Nanobody design against a NIPSNAP family protein

The starting design is a nanobody (VHH) that lies across a helix of its target, a NIPSNAP family containing protein, and reaches the loops and strands beside it.

Target sequence: MRVFQLRTYTLKTPEAAAQYAEIWYAHITSLKAFHIQTHGVFQPLAHERQVIALVSYPENADVPALGAAYMSSDAFRADMAGFDIAMIEKVEETLLGALPASPLQ

Starting design: EVQLVESGGGLVQPGGSLRLSCAASGRILDTYSIGWFRQAPGKGRELVASIRWGTGKTYYPDSVEGRFTISRDNAKRMVYLQMNSLRAEDTAVYYCAALRKLNPFEPEVYWGQGTQVTVSS

Predicted complex (target, then binder):
């Protein structure tokens, strides 16, 4: 059973949020090498400075270690080229287990 | 602050076994995981095993499950990777790394220098 995680990124400006939303197209692919699957990437309709991603990890994954390994990878650095990571003001993470009736499992 | 030195790489025939060692020095907190990664020519680094320093909990990707075993000896500050049933596609430089997240967007990773594993007949 995979472990899900909701990730809410708050960017310092709406322009940075738009840029980071575009970066997530590359992140979807690069995360696969770390067995991290993306289930959706969203922007809140009322919040122009946020990007929200729903991802999942393999069962029994060491989530903090996989995240650290990914963020230290050449693929992540390539994805983030030309983007100032300091524009990420805040990241909120919530680990989630799928309920039995959830369409995502 | 954390230093890692790999050893045990070498040339081995398909179907053979090899044991890699990672000697850790410096301040290793219980919140670190020690991971083994491999990098074949022209490819990115791939995690092949990890162990949580404080709990000993292990993780393996599907590609190596059943053939590789990670273990630790905290008293000797050693982490081992036992690799069995080796295949040509396991040929790579193997790296030991100490990993944790300081916060959701800031990783803390220390890499070793790597050790070459070559599987060929």
């Amino acid at each position: 059973m995979r472990v899900f995680q909701l990730r809410t990124y708050t960017l310092k400006t709406p322009e940075a949020a738009a840029q980071y939303a575009e970066i997530w197209y590359a992140h979807i692919t690069s995360l696969k090498a770390f067995h991290i699957q993306t289930h959706g990437v969203f922007q809140p309709l009322a919040h122009e400075r946020q990007v929200i991603a729903l991802v999942s990890y393999p069962e029994n994954a060491d989530v903090p270690a996989l995240g650290a390994a990914y963020m230290s990878s050449d693929a992540f650095r390539a994805d983030m080229a030309g983007f100032d990571i300091a524009m990420i003001e805040k990241v909120e993470e919530t680990l989630l287990g799928a309920l039995p009736a959830s369409p995502l499992q | 602050e954390v230093q890692l030195v790999e050893s045990g790489g070498g040339l081995v025939q398909p179907g053979g076994s090899l044991r890699l060692s990672c000697a850790a020095s410096g301040r290793i907190l219980d919140t670190y995981s020690i991971g083994w990664f491999r990098q074949a020519p022209g490819k990115g680094r791939e995690l092949v095993a990890s162990i949580r320093w404080g709990t000993g909990k292990t993780y393996y990707p599907d590609s190596v499950e059943g053939r590789f075993t990670i273990s630790r000896d905290n008293a000797k500050r050693m982490v081992y990777l036992q690799m069995n049933s080796l295949r040509a596609e396991d040929t790579a430089v193997y790296y030991c790394a100490a990993l944790r997240k300081l916060n959701p967007f800031e990783p803390e990773v220390y890499w070793g220098q790597g050790t070459q594993v070559t599987v060929s007949s």

All structures and changes in binding described here come from computation, not experiment. Numbering runs sequentially along each chain and follows no antibody scheme.

The target helix, from P64 to S72, meets binder CDR3 residues L99, K101, P107 and V109 and framework residues F37 and L47. On one side, binder S33 in CDR1 and R52 in CDR2 make polar contacts with target D62, while binder Y59 rests on target P58 and A61. On the other, binder P104 and F105 reach the strand carrying target V91. Each variant is compared with the parent sequence, meaning the best design up to that point.

1. T to D at position 58, in CDR2, is predicted to be neutral. The threonine only grazes target N60 and the aspartate finds no lasting partner, so there seems little to gain or lose at this edge of the interface. The parent sequence is unchanged.

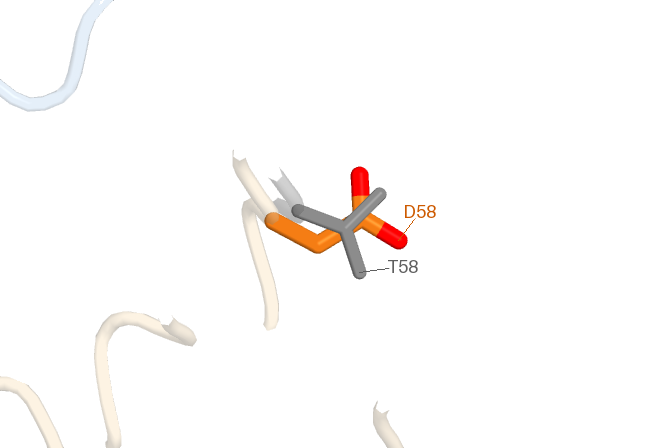
T to D at position 58, with the old side chain gray and the new one orange; target residues, blue in the close-ups, are too distant to appear here. Here and below, any dashes link polar atoms that lie close in one sampled model; the description keeps to bonds found in a majority of the models.

2. L to K at position 99, in CDR3, is expected to reduce affinity greatly. The leucine sits against target A65 and A69, and with lysine no reliable binding pose emerges. A likely reason is that these alanines offer nothing to compensate a buried charge. Leucine stays.

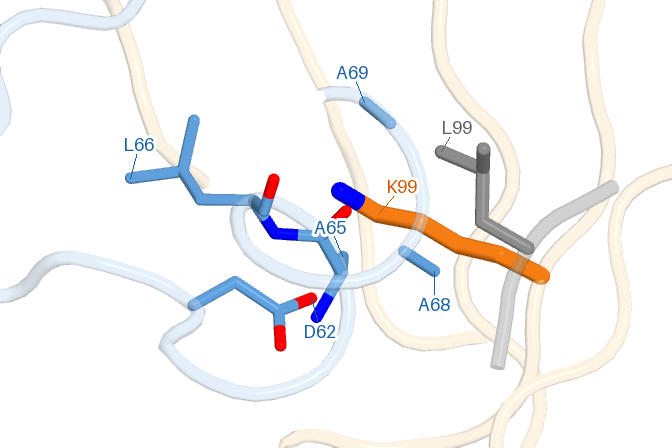
L to K at position 99, overlaid on the parent's pose, with target D62, A65, L66, A68 and A69.

3. With P to F at position 107, in CDR3, predicted binding is about the same. The proline touches target A68 and M71, whereas the phenylalanine makes no persistent contact and the binder shifts. Binder S50 gains a hydrogen bond to target D62 as binder R52 loses its salt bridge there, among other exchanges that may cancel out. The mutation is not kept.

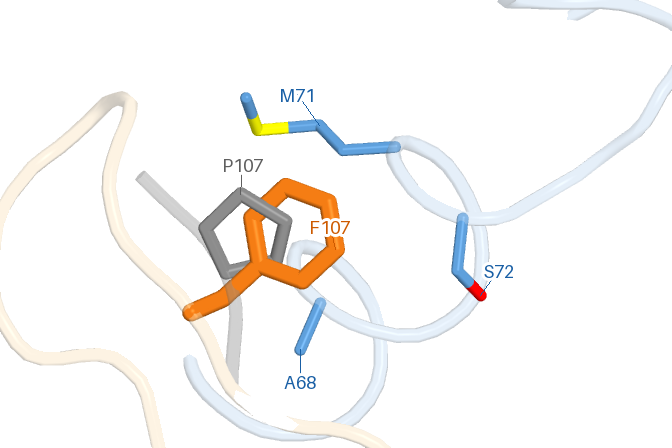
P to F at position 107, beside target A68, M71 and S72.

4. K to I at position 101, in CDR3, is expected to leave affinity essentially unchanged. The lysine lies along target P64, G67 and A68 and forms a salt bridge with target E93, but also approaches the positive charge of target R7. Isoleucine retains the P64 and A68 contacts. Removing an attraction and a repulsion together may be an even trade, and the parent sequence stands.

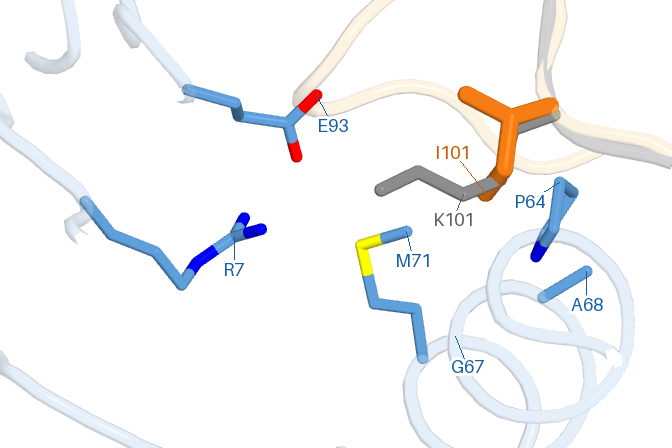
K to I at position 101, among target R7, P64, G67, A68, M71 and E93.

5. The variant with T in place of P at position 107 is predicted to bind worse and is dropped. It has no dependable pose to compare with the proline's contacts on target A68 and M71. Threonine is more polar and leaves the backbone freer, either of which could unsettle this part of CDR3.

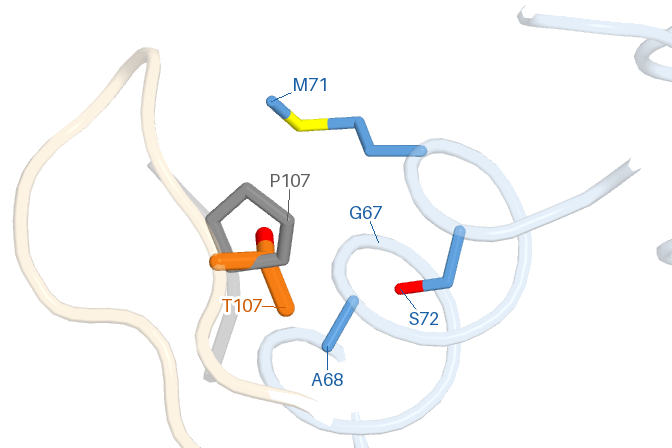
P to T at position 107, near target G67, A68, M71 and S72.

6. F to M at position 105, in CDR3, is expected to enhance affinity. Both side chains lean on target V91, so the contacts do not explain the gain, though flexible methionine may fit the surface more easily than a rigid ring. This variant becomes the parent sequence.

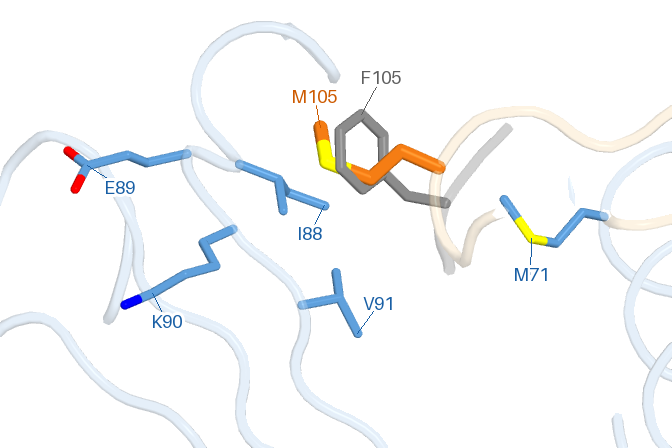
F to M at position 105, with target M71, I88, E89, K90 and V91.

7. R to Y at position 100, in CDR3, is predicted to be strongly deleterious. The arginine merely brushes target A68, yet the tyrosine variant cannot be placed reliably on the target. So slight a contact does not account for the loss; the arginine may instead support the loop's shape. It is retained.

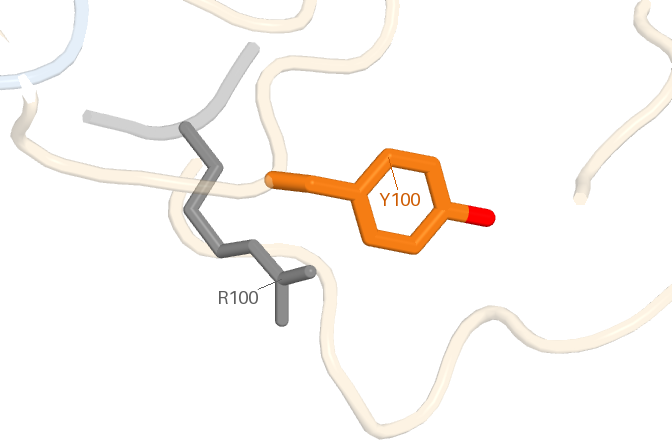
R to Y at position 100, overlaid on the parent's pose, with no target residue near enough to draw.

8. After K to L at position 101, the design is predicted to bind far better. Leucine gives up the salt bridge to target E93, escapes the repulsion from target R7, and touches target P64, A68 and M71, where this parent's lysine packs only against P64. Binder M105 also gains target Y9 and M71, and binder S50 gains a hydrogen bond to target D62. Since isoleucine is neutral in variant 4, charge removal alone seems insufficient; leucine's shape, or its pairing with the newly present M105, probably matters. L101 joins the parent sequence.

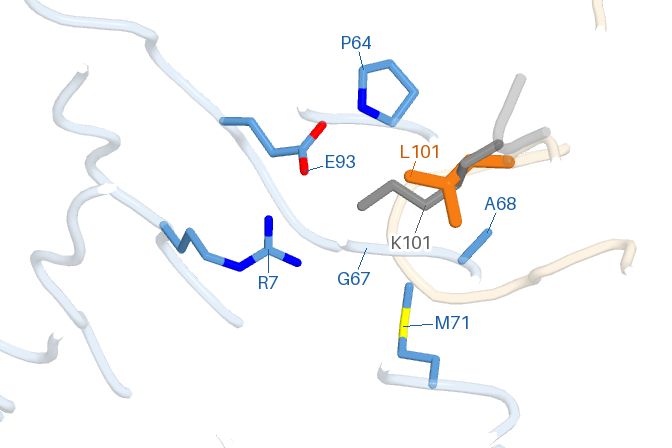
K to L at position 101, among target R7, P64, G67, A68, M71 and E93.

9. L to R at position 99 is expected to reduce affinity sharply and is not adopted. The parent's leucine covers target A68 and A69, while arginine yields no trustworthy pose. As with lysine, a long, charged side chain appears poorly matched to this patch of methyl groups.

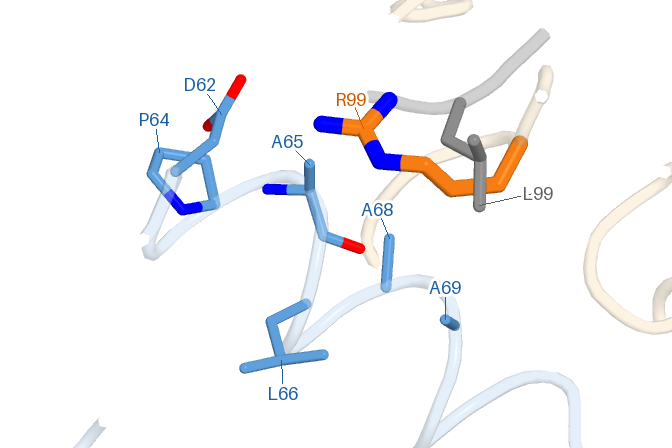
L to R at position 99, with target D62, P64, A65, L66, A68 and A69.

10. R to G at position 52, in CDR2, is predicted to be deleterious. The salt bridge to target D62 disappears, and glycine supplies no contact in its place. Binder L101 picks up target G67, but that apparently cannot replace the charge pair. Arginine remains.

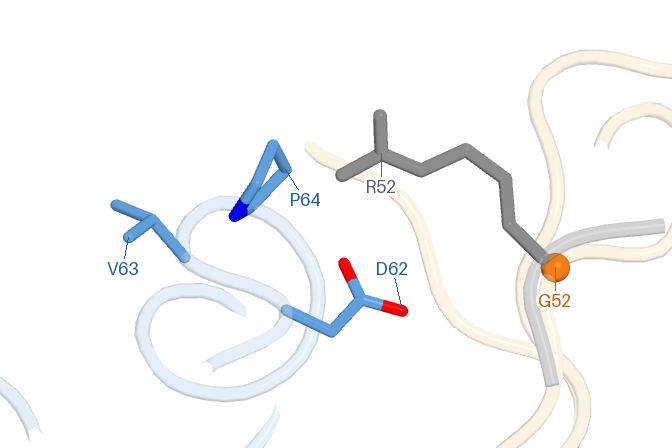
R to G at position 52, beside target D62, V63 and P64.

11. Combining L to Y at position 99 with L to F at position 101 gives a variant predicted to bind far worse. The two leucines together cover target P64, A68, A69 and M71, and the aromatic pair finds no convincing pose. The rings may be too bulky so close to the helix, although neither can be blamed individually. Both leucines stay.

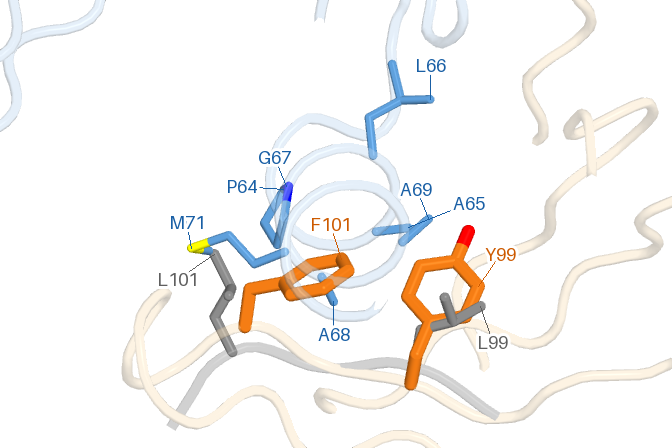
L to Y at position 99 and L to F at position 101, overlaid on the parent's pose, with target P64 through A69 and M71.

12. L to G at position 101 is expected to reduce affinity severely. Glycine removes the side chain that meets target P64, A68 and M71, and the pose becomes uncertain. Lost nonpolar packing and a looser loop are both plausible causes. The parent sequence is kept.

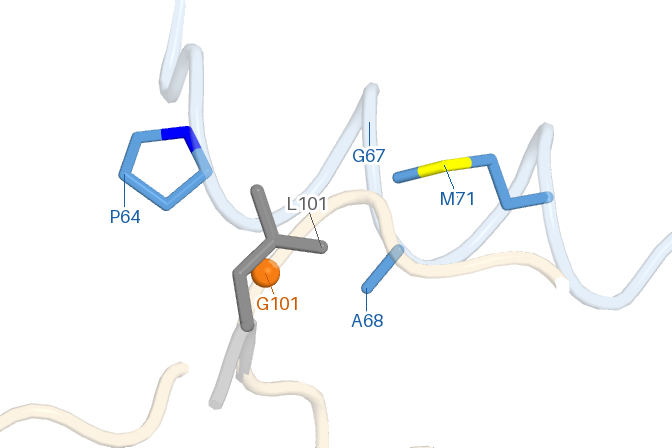
L to G at position 101, overlaid on the parent's pose, with target P64, G67, A68 and M71.

13. Y to F at position 59, in CDR2, and L to I at position 99 are together predicted to be strongly deleterious. Phenylalanine keeps the tyrosine's contacts with target P58 and L66 but loses target A61. Isoleucine only skims the target alanines, including A68 and A69 where leucine packs, and binder S50 loses its hydrogen bond to target D62. This variant cannot separate the two effects, and neither mutation is carried forward.

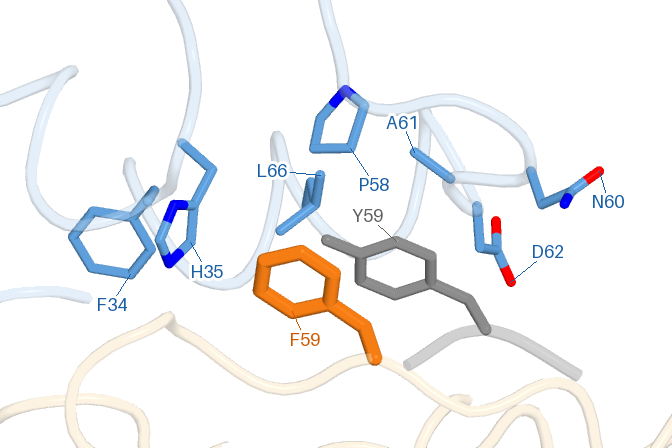
Y to F at position 59, with target F34, H35, P58, N60, A61, D62 and L66.

14. With S to L at position 50, in CDR2, and P to Y at position 104, in CDR3, the design is predicted to bind much worse. Leucine exchanges the serine's hydrogen bond to target D62 for packing against target A65 and L66. Tyrosine touches target V91 and E93 as proline does, but binder L101 loses target M71 and binder M105 loses target Y9. The missing hydrogen bond, a disturbed CDR3 or both could be responsible. The pair is discarded.

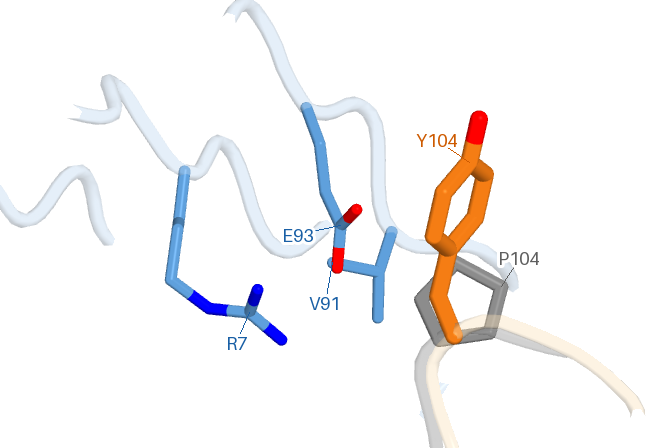
P to Y at position 104, beside target R7, V91 and E93.

15. P to I at position 107 is expected to reduce affinity greatly. Isoleucine keeps target A68 and M71 and adds S72, but binder L101 loses target A68 and M71, and binder M105 loses target Y9. Proline may therefore help position its neighbors in this pose; the neutral phenylalanine of variant 3 comes with a shifted pose and an earlier parent. Proline stays.

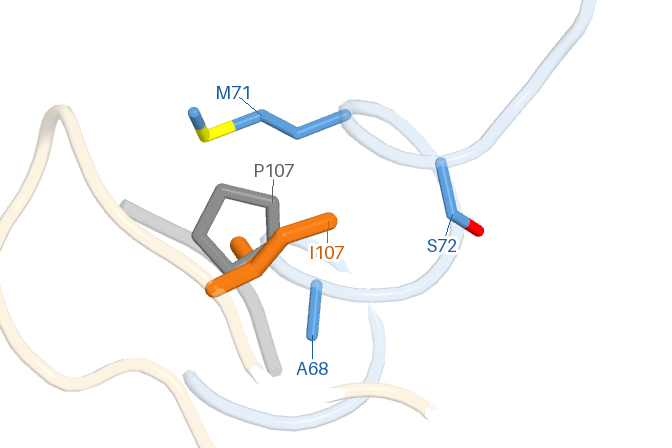
P to I at position 107, against target A68, M71 and S72.

16. L to I at position 99, made alone, is predicted to be highly deleterious and is not kept. Packing moves from target A68 and A69 to A65 and A68, and binder S50 again loses its hydrogen bond to target D62. The two side chains are equal in size, so branching next to the backbone is the likely problem. This mutation could suffice to explain variant 13, leaving the effect of phenylalanine at position 59 unresolved.

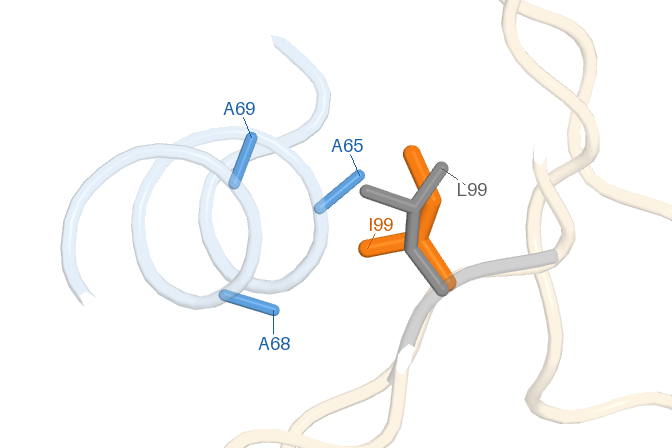
L to I at position 99, against target A65, A68 and A69.

17. The variant carrying R to H at position 52 and Y to T at position 59 is predicted to bind worse. Histidine, shorter and mostly uncharged, loses the salt bridge to target D62. Threonine touches target A61 and D62 but gives up the tyrosine's reach to target P58 and L66. The result agrees with variant 10 on the value of the salt bridge, though either mutation may contribute. The parent sequence stands.

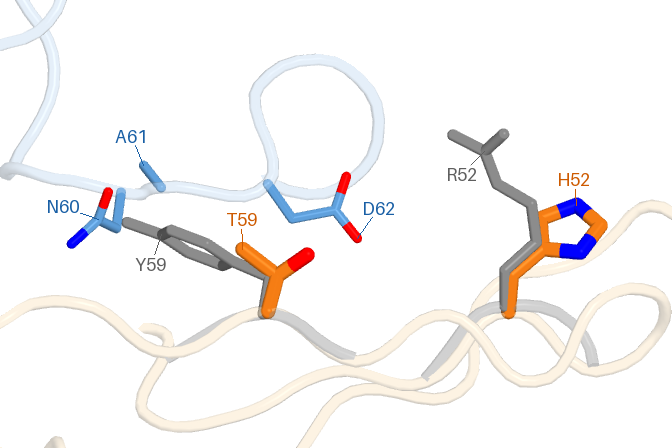
R to H at position 52 and Y to T at position 59, with the old binder overlaid on the new pose beside target N60, A61 and D62.

18. S to T at position 50 and N to G at position 103, in CDR3, are together predicted to be beneficial. Threonine preserves the hydrogen bond to target D62 and also packs against that residue. Position 103 has no stable target contact before or after, though glycine may ease the loop's turn. Binder L101 trades target M71 for G67, and binder M105 trades target I88 for F76. The gain cannot be assigned to either mutation alone, and both are carried forward.

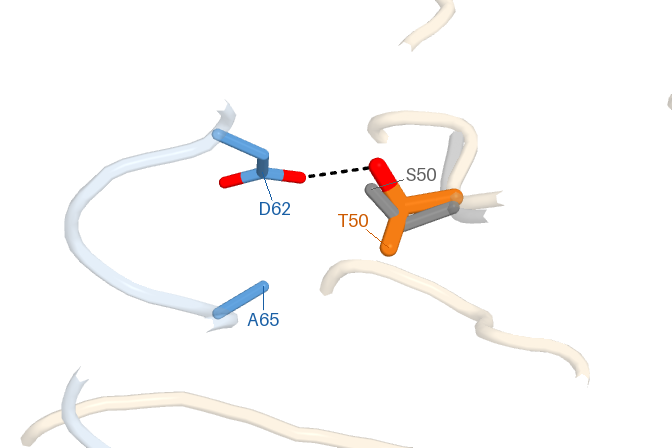
S to T at position 50, beside target D62 and A65.

The best design overall is variant 18, which differs from the start by S to T at position 50, K to L at position 101, N to G at position 103 and F to M at position 105. It is predicted to bind far better than the starting design, and its interface is modelled with confidence.

Final design: EVQLVESGGGLVQPGGSLRLSCAASGRILDTYSIGWFRQAPGKGRELVATIRWGTGKTYYPDSVEGRFTISRDNAKRMVYLQMNSLRAEDTAVYYCAALRLLGPMEPEVYWGQGTQVTVSS

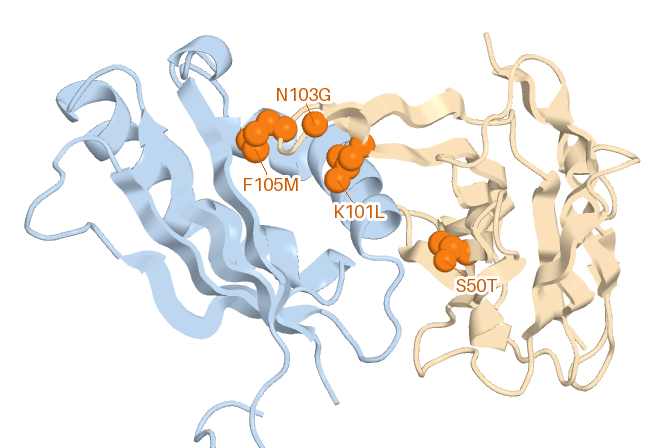
The whole final complex, with the target pale blue, the binder pale orange and the side chains that differ from the start as orange spheres.

Against this target, the predictions favor closely fitted nonpolar side chains on the alanine-rich helix. Binder L99 covers target A65, A68 and A69, and binder L101 covers target P64, G67 and A68, with binder F37, L47, P107 and V109 completing the surface. Leucine is the best residue tried at both 99 and 101. Toward the strands, methionine is preferred to phenylalanine at binder position 105, where it reaches target Y9, M71, F76 and V91. Next to it, binder P104 rests on target V91 and E93 and makes a backbone hydrogen bond to target R7.

Around target D62, the predictions favor polar partners: a salt bridge from binder R52 and hydrogen bonds from small hydroxyl side chains at binder positions 33 and 50, with T50 favored in combination with G103. They argue against positive charge or isoleucine at 99, aromatic rings at 99 and 101 together, glycine at 52 or 101, tyrosine at 100, and threonine or isoleucine at 107. Added hydrophobicity alone is not expected to help unless the side chain's shape also lets the neighboring contacts form.